Q: The target is a GCN5-related N-acetyltransferase from Alphaproteobacteria: MTDKASRVDRYLTLTRQTLPDSARSRDWPVVNDHCFQRIILDHISGGVWYDHINRPAYKNMTDAQLAQAIKLAEDILHGRAYLHAMNRQSLKWRGKLRQ

The starting design is a 94-residue minibinder: DDDDEDDESEEYIRRRARRSFRQAQRIARRLRREGGSLSPRRKRRLAEQALNNVDDILDDFEPLAKTVPISPETKALIAAGAILIAIVEALAAR

Predicted structure:
């Protein structure tokens, strides 16, 4: 009970609070919780996540997907992942990439 | 109130869209007010943030449109999003 519930809580805290708060002092292409969730979920899905994971994602991710989502969120937070490239790839999958 | 995590309804999506739209509008106002003192790189970054907010709003409505006719309120939000995109792009180009 507590292991998955605590990992869901970690994922939601990272995407809803920690990353948006961090964005206020960073030069990032996104600042909104929705956008962080899009980028992360698209990357663990390899495409538009709505095609791979039922909404809401935090209830319908497998344990492996949830672990991947947390790792990506932490890598973004700590500068180990290049958010600009991730955002562009997510937008490319969606046909929304601008030049 | 705290239903946003479980709610797939058109009304939940509209509430989330209004929040993201307001944030994009705040960014557009900053571009208008401060654009003359912002570097081209910083203007591009701010425009990008606003555009990503609006694009994500529009993407939320895509799956909904597959299941039910879209309400007049939702159509108005989509139209307002398109207008805001144009405004942000124009402000960033100045």
């Amino acid at each position: 009970m507590t292991d998955k519930a605590s990992r869901v809580d970690r994922y939601l805290t990272l995407t809803r609070q920690t990353l948006p708060d961090s964005a206020r002092s960073r030069d990032w292409p996104v600042v909104n919780d929705h956008c962080f969730q899009r980028i992360i979920l698209d990357h663990i899905s390899g495409g538009v996540w709505y095609d791979h994971i039922n909404r809401p994602a935090y209830k319908n991710m497998t344990d492996a997907q949830l672990a991947q989502a947390i790792k990506l969120a932490e890598d973004i937070l700590h500068g180990r992942a290049y958010l600009h490239a991730m955002n562009r790839q997510s937008l490319k999958w969606r046909g929304k990439l601008r030049q | 109130d705290d239903d946003d995590e479980d709610d797939e309804s058109e009304e939940y999506i509209r509430r989330r869209a209004r929040r993201s739209f307001r944030q994009a509008q705040r960014i557009a106002r900053r571009l208008r007010r401060e654009g003359g003192s912002l570097s081209p790189r910083r203007k591009r970054r701010l425009a990008e943030q606003a555009l990503n907010n609006v694009d994500d709003i529009l993407d939320d409505f895509e799956p909904l449109a597959k299941t039910v006719p879209i309400s007049p309120e939702t159509k108005a939000l989509i139209a307002a999003g398109a207008i805001l995109i144009a405004i942000v792009e124009a402000l960033a180009a100045r």

Where do they meet?

A: Mostly along binder helix 2. It meets the target's D27–N32 loop, helical residues H34, R38 and Y50, and basic K96 and R98. The binder's acidic N-terminal loop lies near target R55 and Y58. All structures and binding effects here are computed, not measured.

Q: Is the mutant with I to R at binder position 13 going to bind worse?

A: No, it is predicted to bind better, and becomes the baseline. In helix 1, I13 has no stable target contact, while R13 sits near the like-charged target R55. The benefit may be indirect, as binder D60 gains a salt bridge to R55.

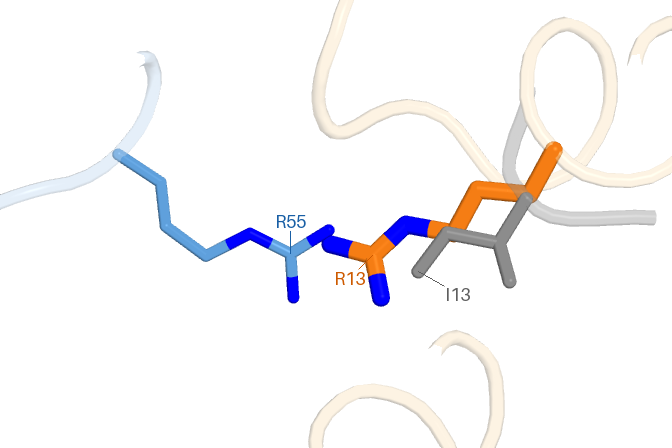
I to R at position 13 near target R55, with the old side chain gray, the new one orange and target residues blue. Dashes in these pictures mark polar contacts in a single prediction; the description keeps to bonds found in a majority of the models.

Q: What is the effect of S to H at position 20?

A: Negative, by prediction. This helix 1 serine hydrogen-bonds to target N32 and H34. Histidine rests against N32 and bonds to target D33 instead, so the small hydroxyl seems the better fit.

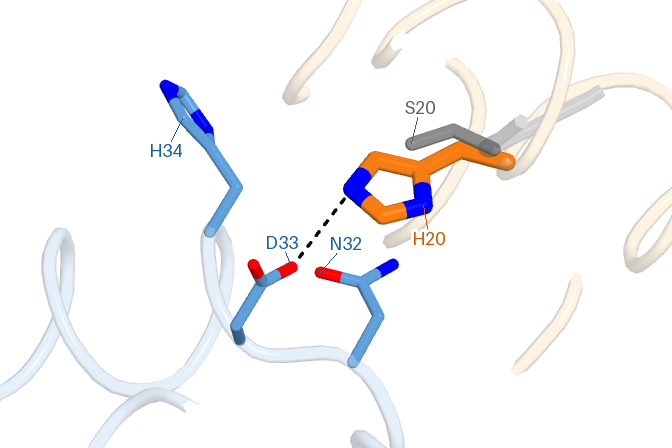
S to H at position 20, with target N32, D33 and H34.

Q: Do D to E at position 7 and N to M at position 53 make a stronger binder than the baseline?

A: Yes, stronger as modelled, and both are kept. In the binder's loop, the longer E7 still touches target P56 and adds a hydrogen bond to target Y58. In helix 2, M53 stays against target N32 but gives up asparagine's hydrogen bond. Neither mutation can be credited alone.

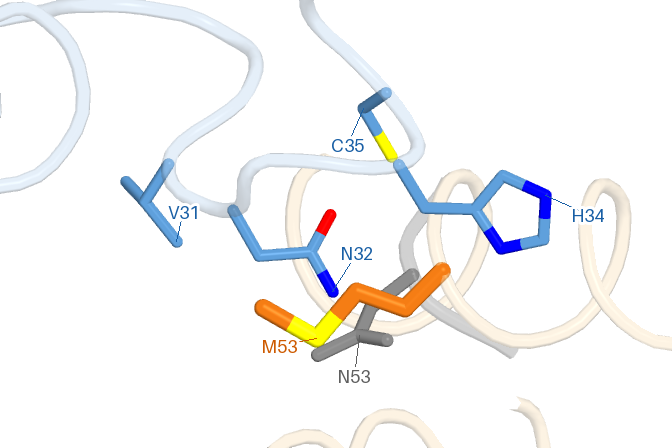
N to M at position 53, with target V31, N32, H34 and C35.

Q: Do L to I at position 51 and D to E at position 59 loosen the binder's hold?

A: Yes, the predicted hold is reduced. Both sit in helix 2, where I51 touches target R98 as leucine does. D59 forms salt bridges with target R94 and K96, whereas E59 keeps only R94, leaving K96 to binder E62. The longer acid may fit poorly, though either mutation could be responsible.

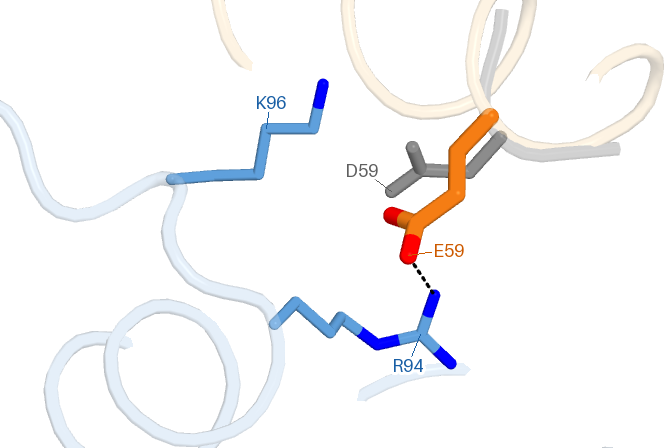
D to E at position 59, with target R94 and K96.

Q: True or false: D to A at position 55 costs some binding.

A: True, and the computed loss is large. Alanine removes a salt bridge from helix 2 to target R98 and only grazes target K96. Binder L51 also loses R98, suggesting that the aspartate holds that arginine in place.

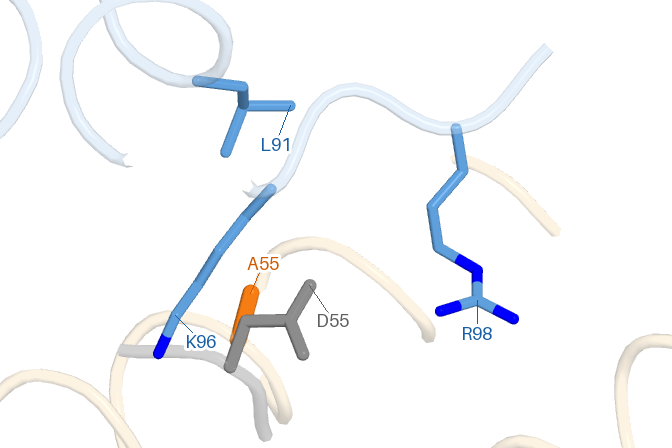
D to A at position 55, with target L91, K96 and R98.

Q: What does D to T at position 59 do to binding?

A: It greatly weakens predicted binding. Uncharged threonine forfeits the salt bridges to target R94 and K96 and hardly reaches either residue, so this basic patch appears to need an acid.

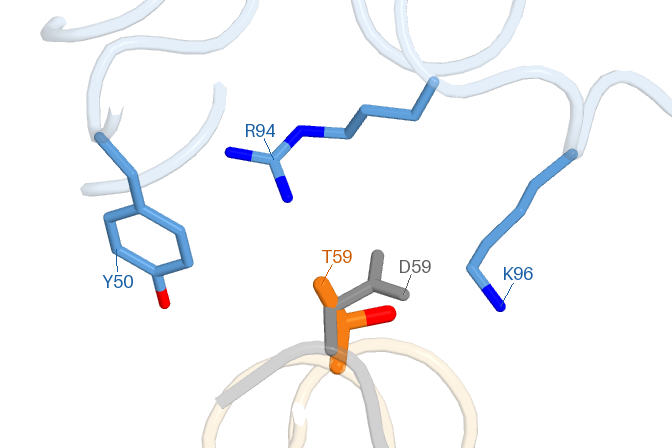
D to T at position 59, with target Y50, R94 and K96.

Q: Will the mutant with D to Q at position 56 bind worse?

A: Yes, it is expected to. Glutamine still lies against target H34 and R38, but the salt bridge from helix 2 to R38 becomes a hydrogen bond, probably a poorer substitute for paired charges.

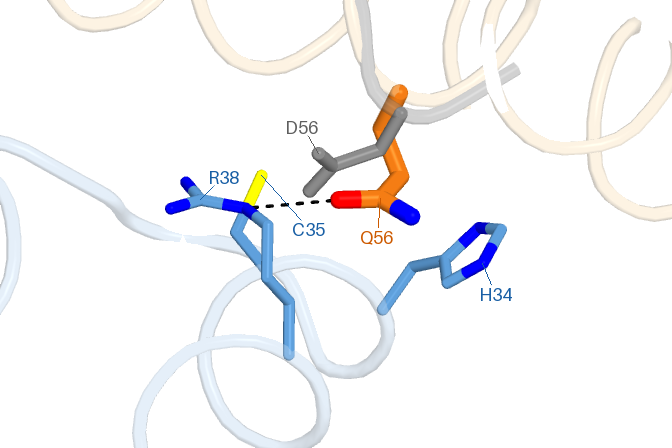
D to Q at position 56, with target H34, C35 and R38.

Q: What is the verdict on P to V at position 63?

A: Positive in the prediction, so V63 joins the baseline. Proline only brushes target Y50 and R55, while valine settles against the Y50 ring. Removing proline may also steady helix 2. The gain comes even though binder D59 loses its salt bridge to target R94. Elsewhere, binder E7 pairs with target R16, and binder M53 reaches target V31.

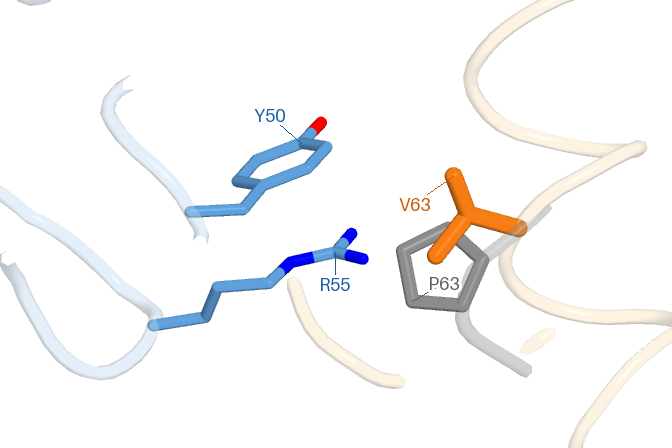
P to V at position 63, with target Y50 and R55.

Q: Is the mutant with R to I at position 45 stronger than the baseline?

A: No, it is predicted to be about equivalent, and R45 stays. This helix 2 arginine forms a salt bridge with target D27 and a hydrogen bond with target H84. Isoleucine simply leans on D27, so those polar bonds seem dispensable.

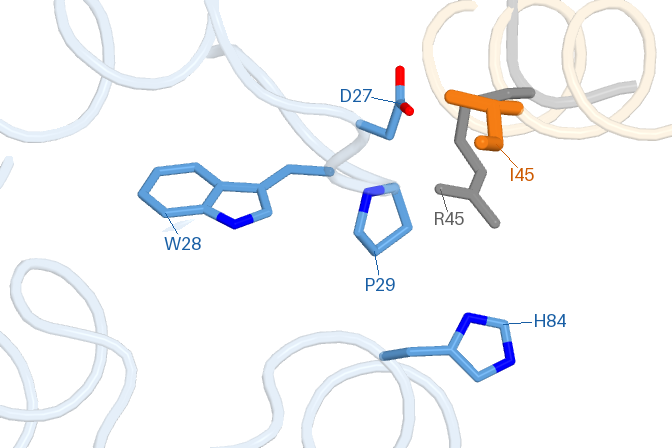
R to I at position 45, with target D27, W28, P29 and H84.

Q: Do R to L at position 13 and M to N at position 53 reduce the hold on the target?

A: Yes, the modelled hold drops sharply. L13 makes no lasting target contact, and N53 keeps target N32 but lacks methionine's nonpolar contact with target V31. Binder E8 also loses a salt bridge to target R55. Either mutation, or both, could account for the drop.

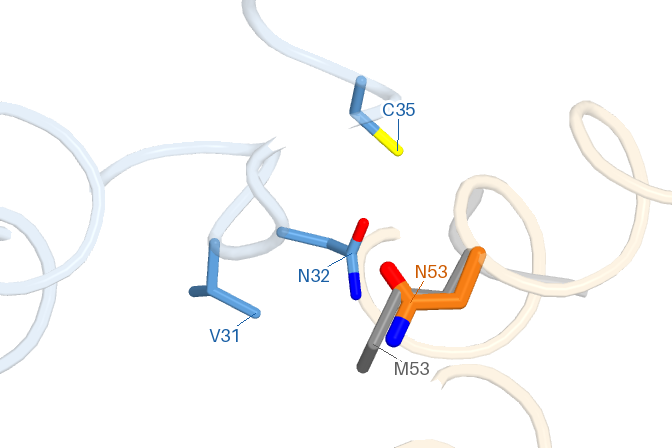
M to N at position 53, with target V31, N32 and C35.

Q: True or false: D to V at position 1 with R to S at position 45 sacrifices binding.

A: True, predicted binding falls. At the loop's tip, neither D1 nor V1 engages the target steadily. S45 hydrogen-bonds to target D27 but loses arginine's packing and salt bridge there, along with the bond to target H84. Since isoleucine is tolerated, the lost packing may matter most, though V1 cannot be ruled out.

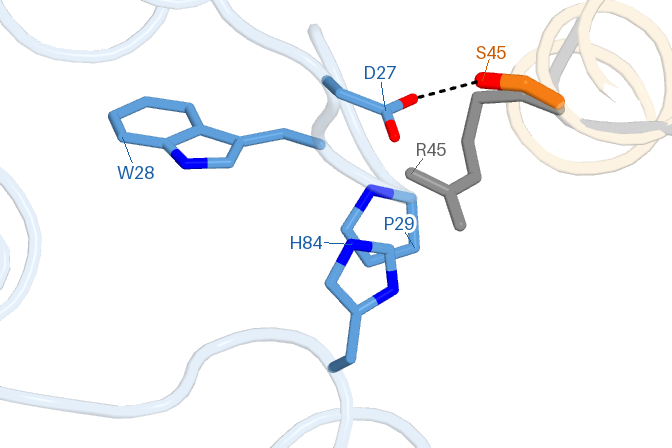
R to S at position 45, with target D27, W28, P29 and H84.

Q: How does Q to F at position 49 affect binding?

A: It weakens computed binding severely. From helix 2, glutamine hydrogen-bonds to the backbone of target W28. Phenylalanine lies across target P29, V30 and V31 but cannot make that bond. Binder E48 and M53 also lose contacts with this loop, perhaps through crowding.

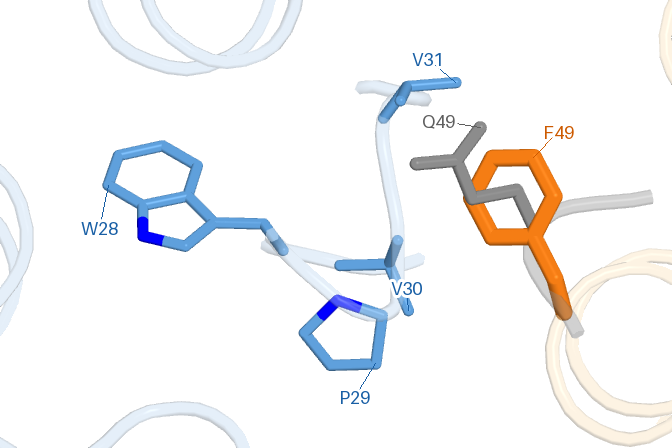
Q to F at position 49, with target W28, P29, V30 and V31.

Q: Is E to S at position 89 going to make binding worse?

A: No, predicted binding is about equal, and the baseline keeps E89. Serine gives up the salt bridge from helix 3 to target R98, which may matter little because binder D55 still pairs with that arginine.

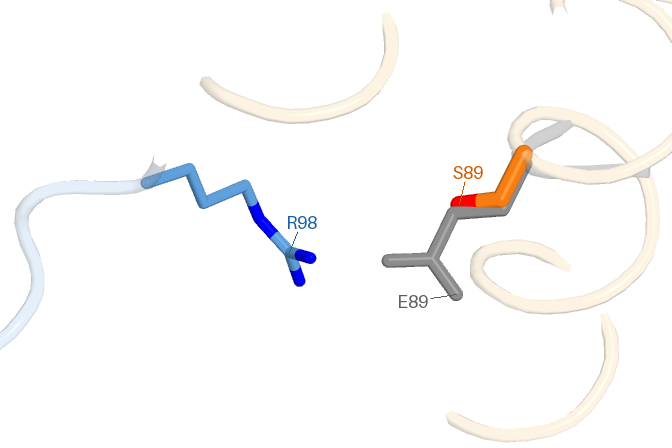
E to S at position 89, with target R98.

Q: What is the effect of D to W at both positions 1 and 56?

A: Negative, and strongly so as modelled. W1 gains contact with target Y58 and K59. W56 still touches target H34 and R38, but loses the R38 salt bridge and the contact with target C35. The glutamine mutant also points to a need for charge at 56, although the two tryptophans' effects cannot be separated.

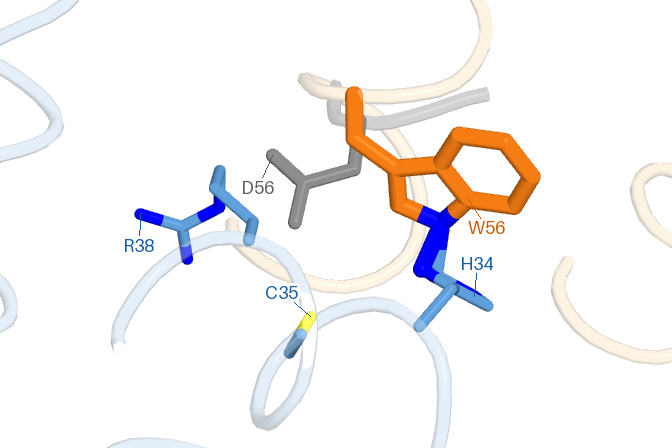
D to W at position 56, with target H34, C35 and R38.

Q: Do E to F at position 7 and E to Y at position 8 give a stronger binder?

A: No, a far weaker one is predicted. The glutamates form salt bridges with target R16 and R55 respectively. F7 scarcely meets target R16, Y8 finds no steady partner, and the binder shifts on the target. These acids may together help anchor it.

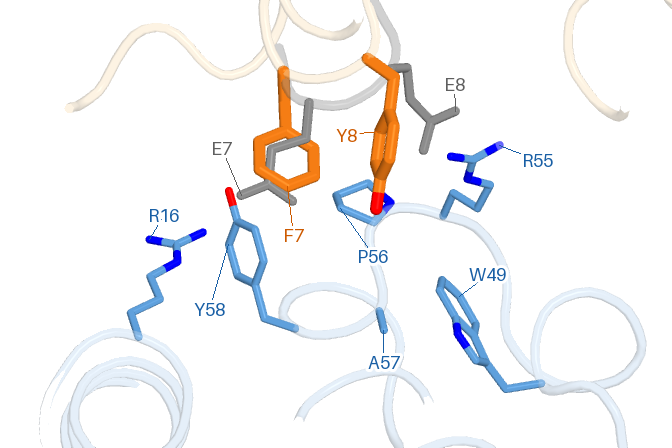
E to F at position 7 and E to Y at position 8, with target R16, R55, P56 and Y58.

Q: Does R to K at position 13 weaken the hold?

A: No, the expected hold is essentially unaffected, and R13 stays. Lysine has no persistent target contact. Positive charge may be what the two usefully share, but the contacts do not show why.

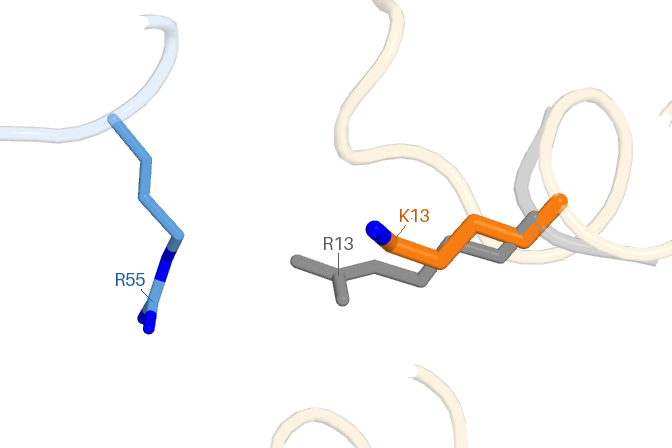
R to K at position 13, with target R55.

Q: True or false: R to Y at position 45 costs binding.

A: True, a great deal by prediction. Tyrosine touches target D27 without arginine's polar bonds, but so does the tolerated isoleucine. The contacts leave the difference unexplained, though the bulky ring may fit badly.

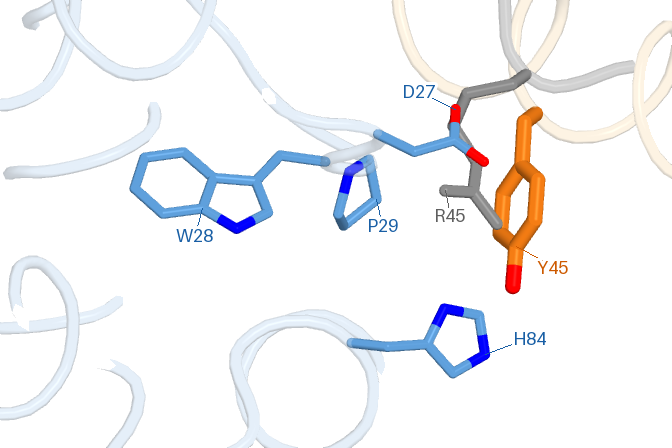
R to Y at position 45, with target D27, W28, P29 and H84.

Q: Which design is best overall?

A: The one combining D to E at position 7, I to R at position 13, N to M at position 53 and P to V at position 63. It is predicted to bind far better than the start, with a confidently modelled interface.

Its sequence is: DDDDEDEESEEYRRRRARRSFRQAQRIARRLRREGGSLSPRRKRRLAEQALNMVDDILDDFEVLAKTVPISPETKALIAAGAILIAIVEALAAR

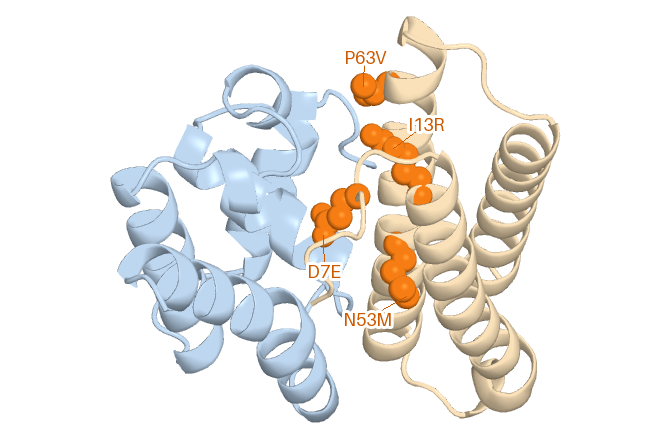
The whole final complex, with the target pale blue, the binder pale orange and side chains that differ from the start as orange spheres.

Q: What does this target want from a binder?

A: The predictions favor acids facing its basic residues: binder D55 at target R98, binder D56 at target R38 and binder D59 at target K96, with loop residues E7 and E8 reaching target R16 and R55. They also favor a small hydrogen-bonding serine at binder position 20 and glutamine at 49 for the target's W28 backbone. Nonpolar contact appears useful from binder V63 to target Y50, and probably from binder M53 to target V31.

The binder has some latitude: arginine or lysine at 13, arginine or isoleucine at 45, and glutamate or serine at 89. The predictions argue against neutralizing the aspartates at 55, 56 and 59, and against aromatic rings at 20, 45, 49, or 7 and 8 together.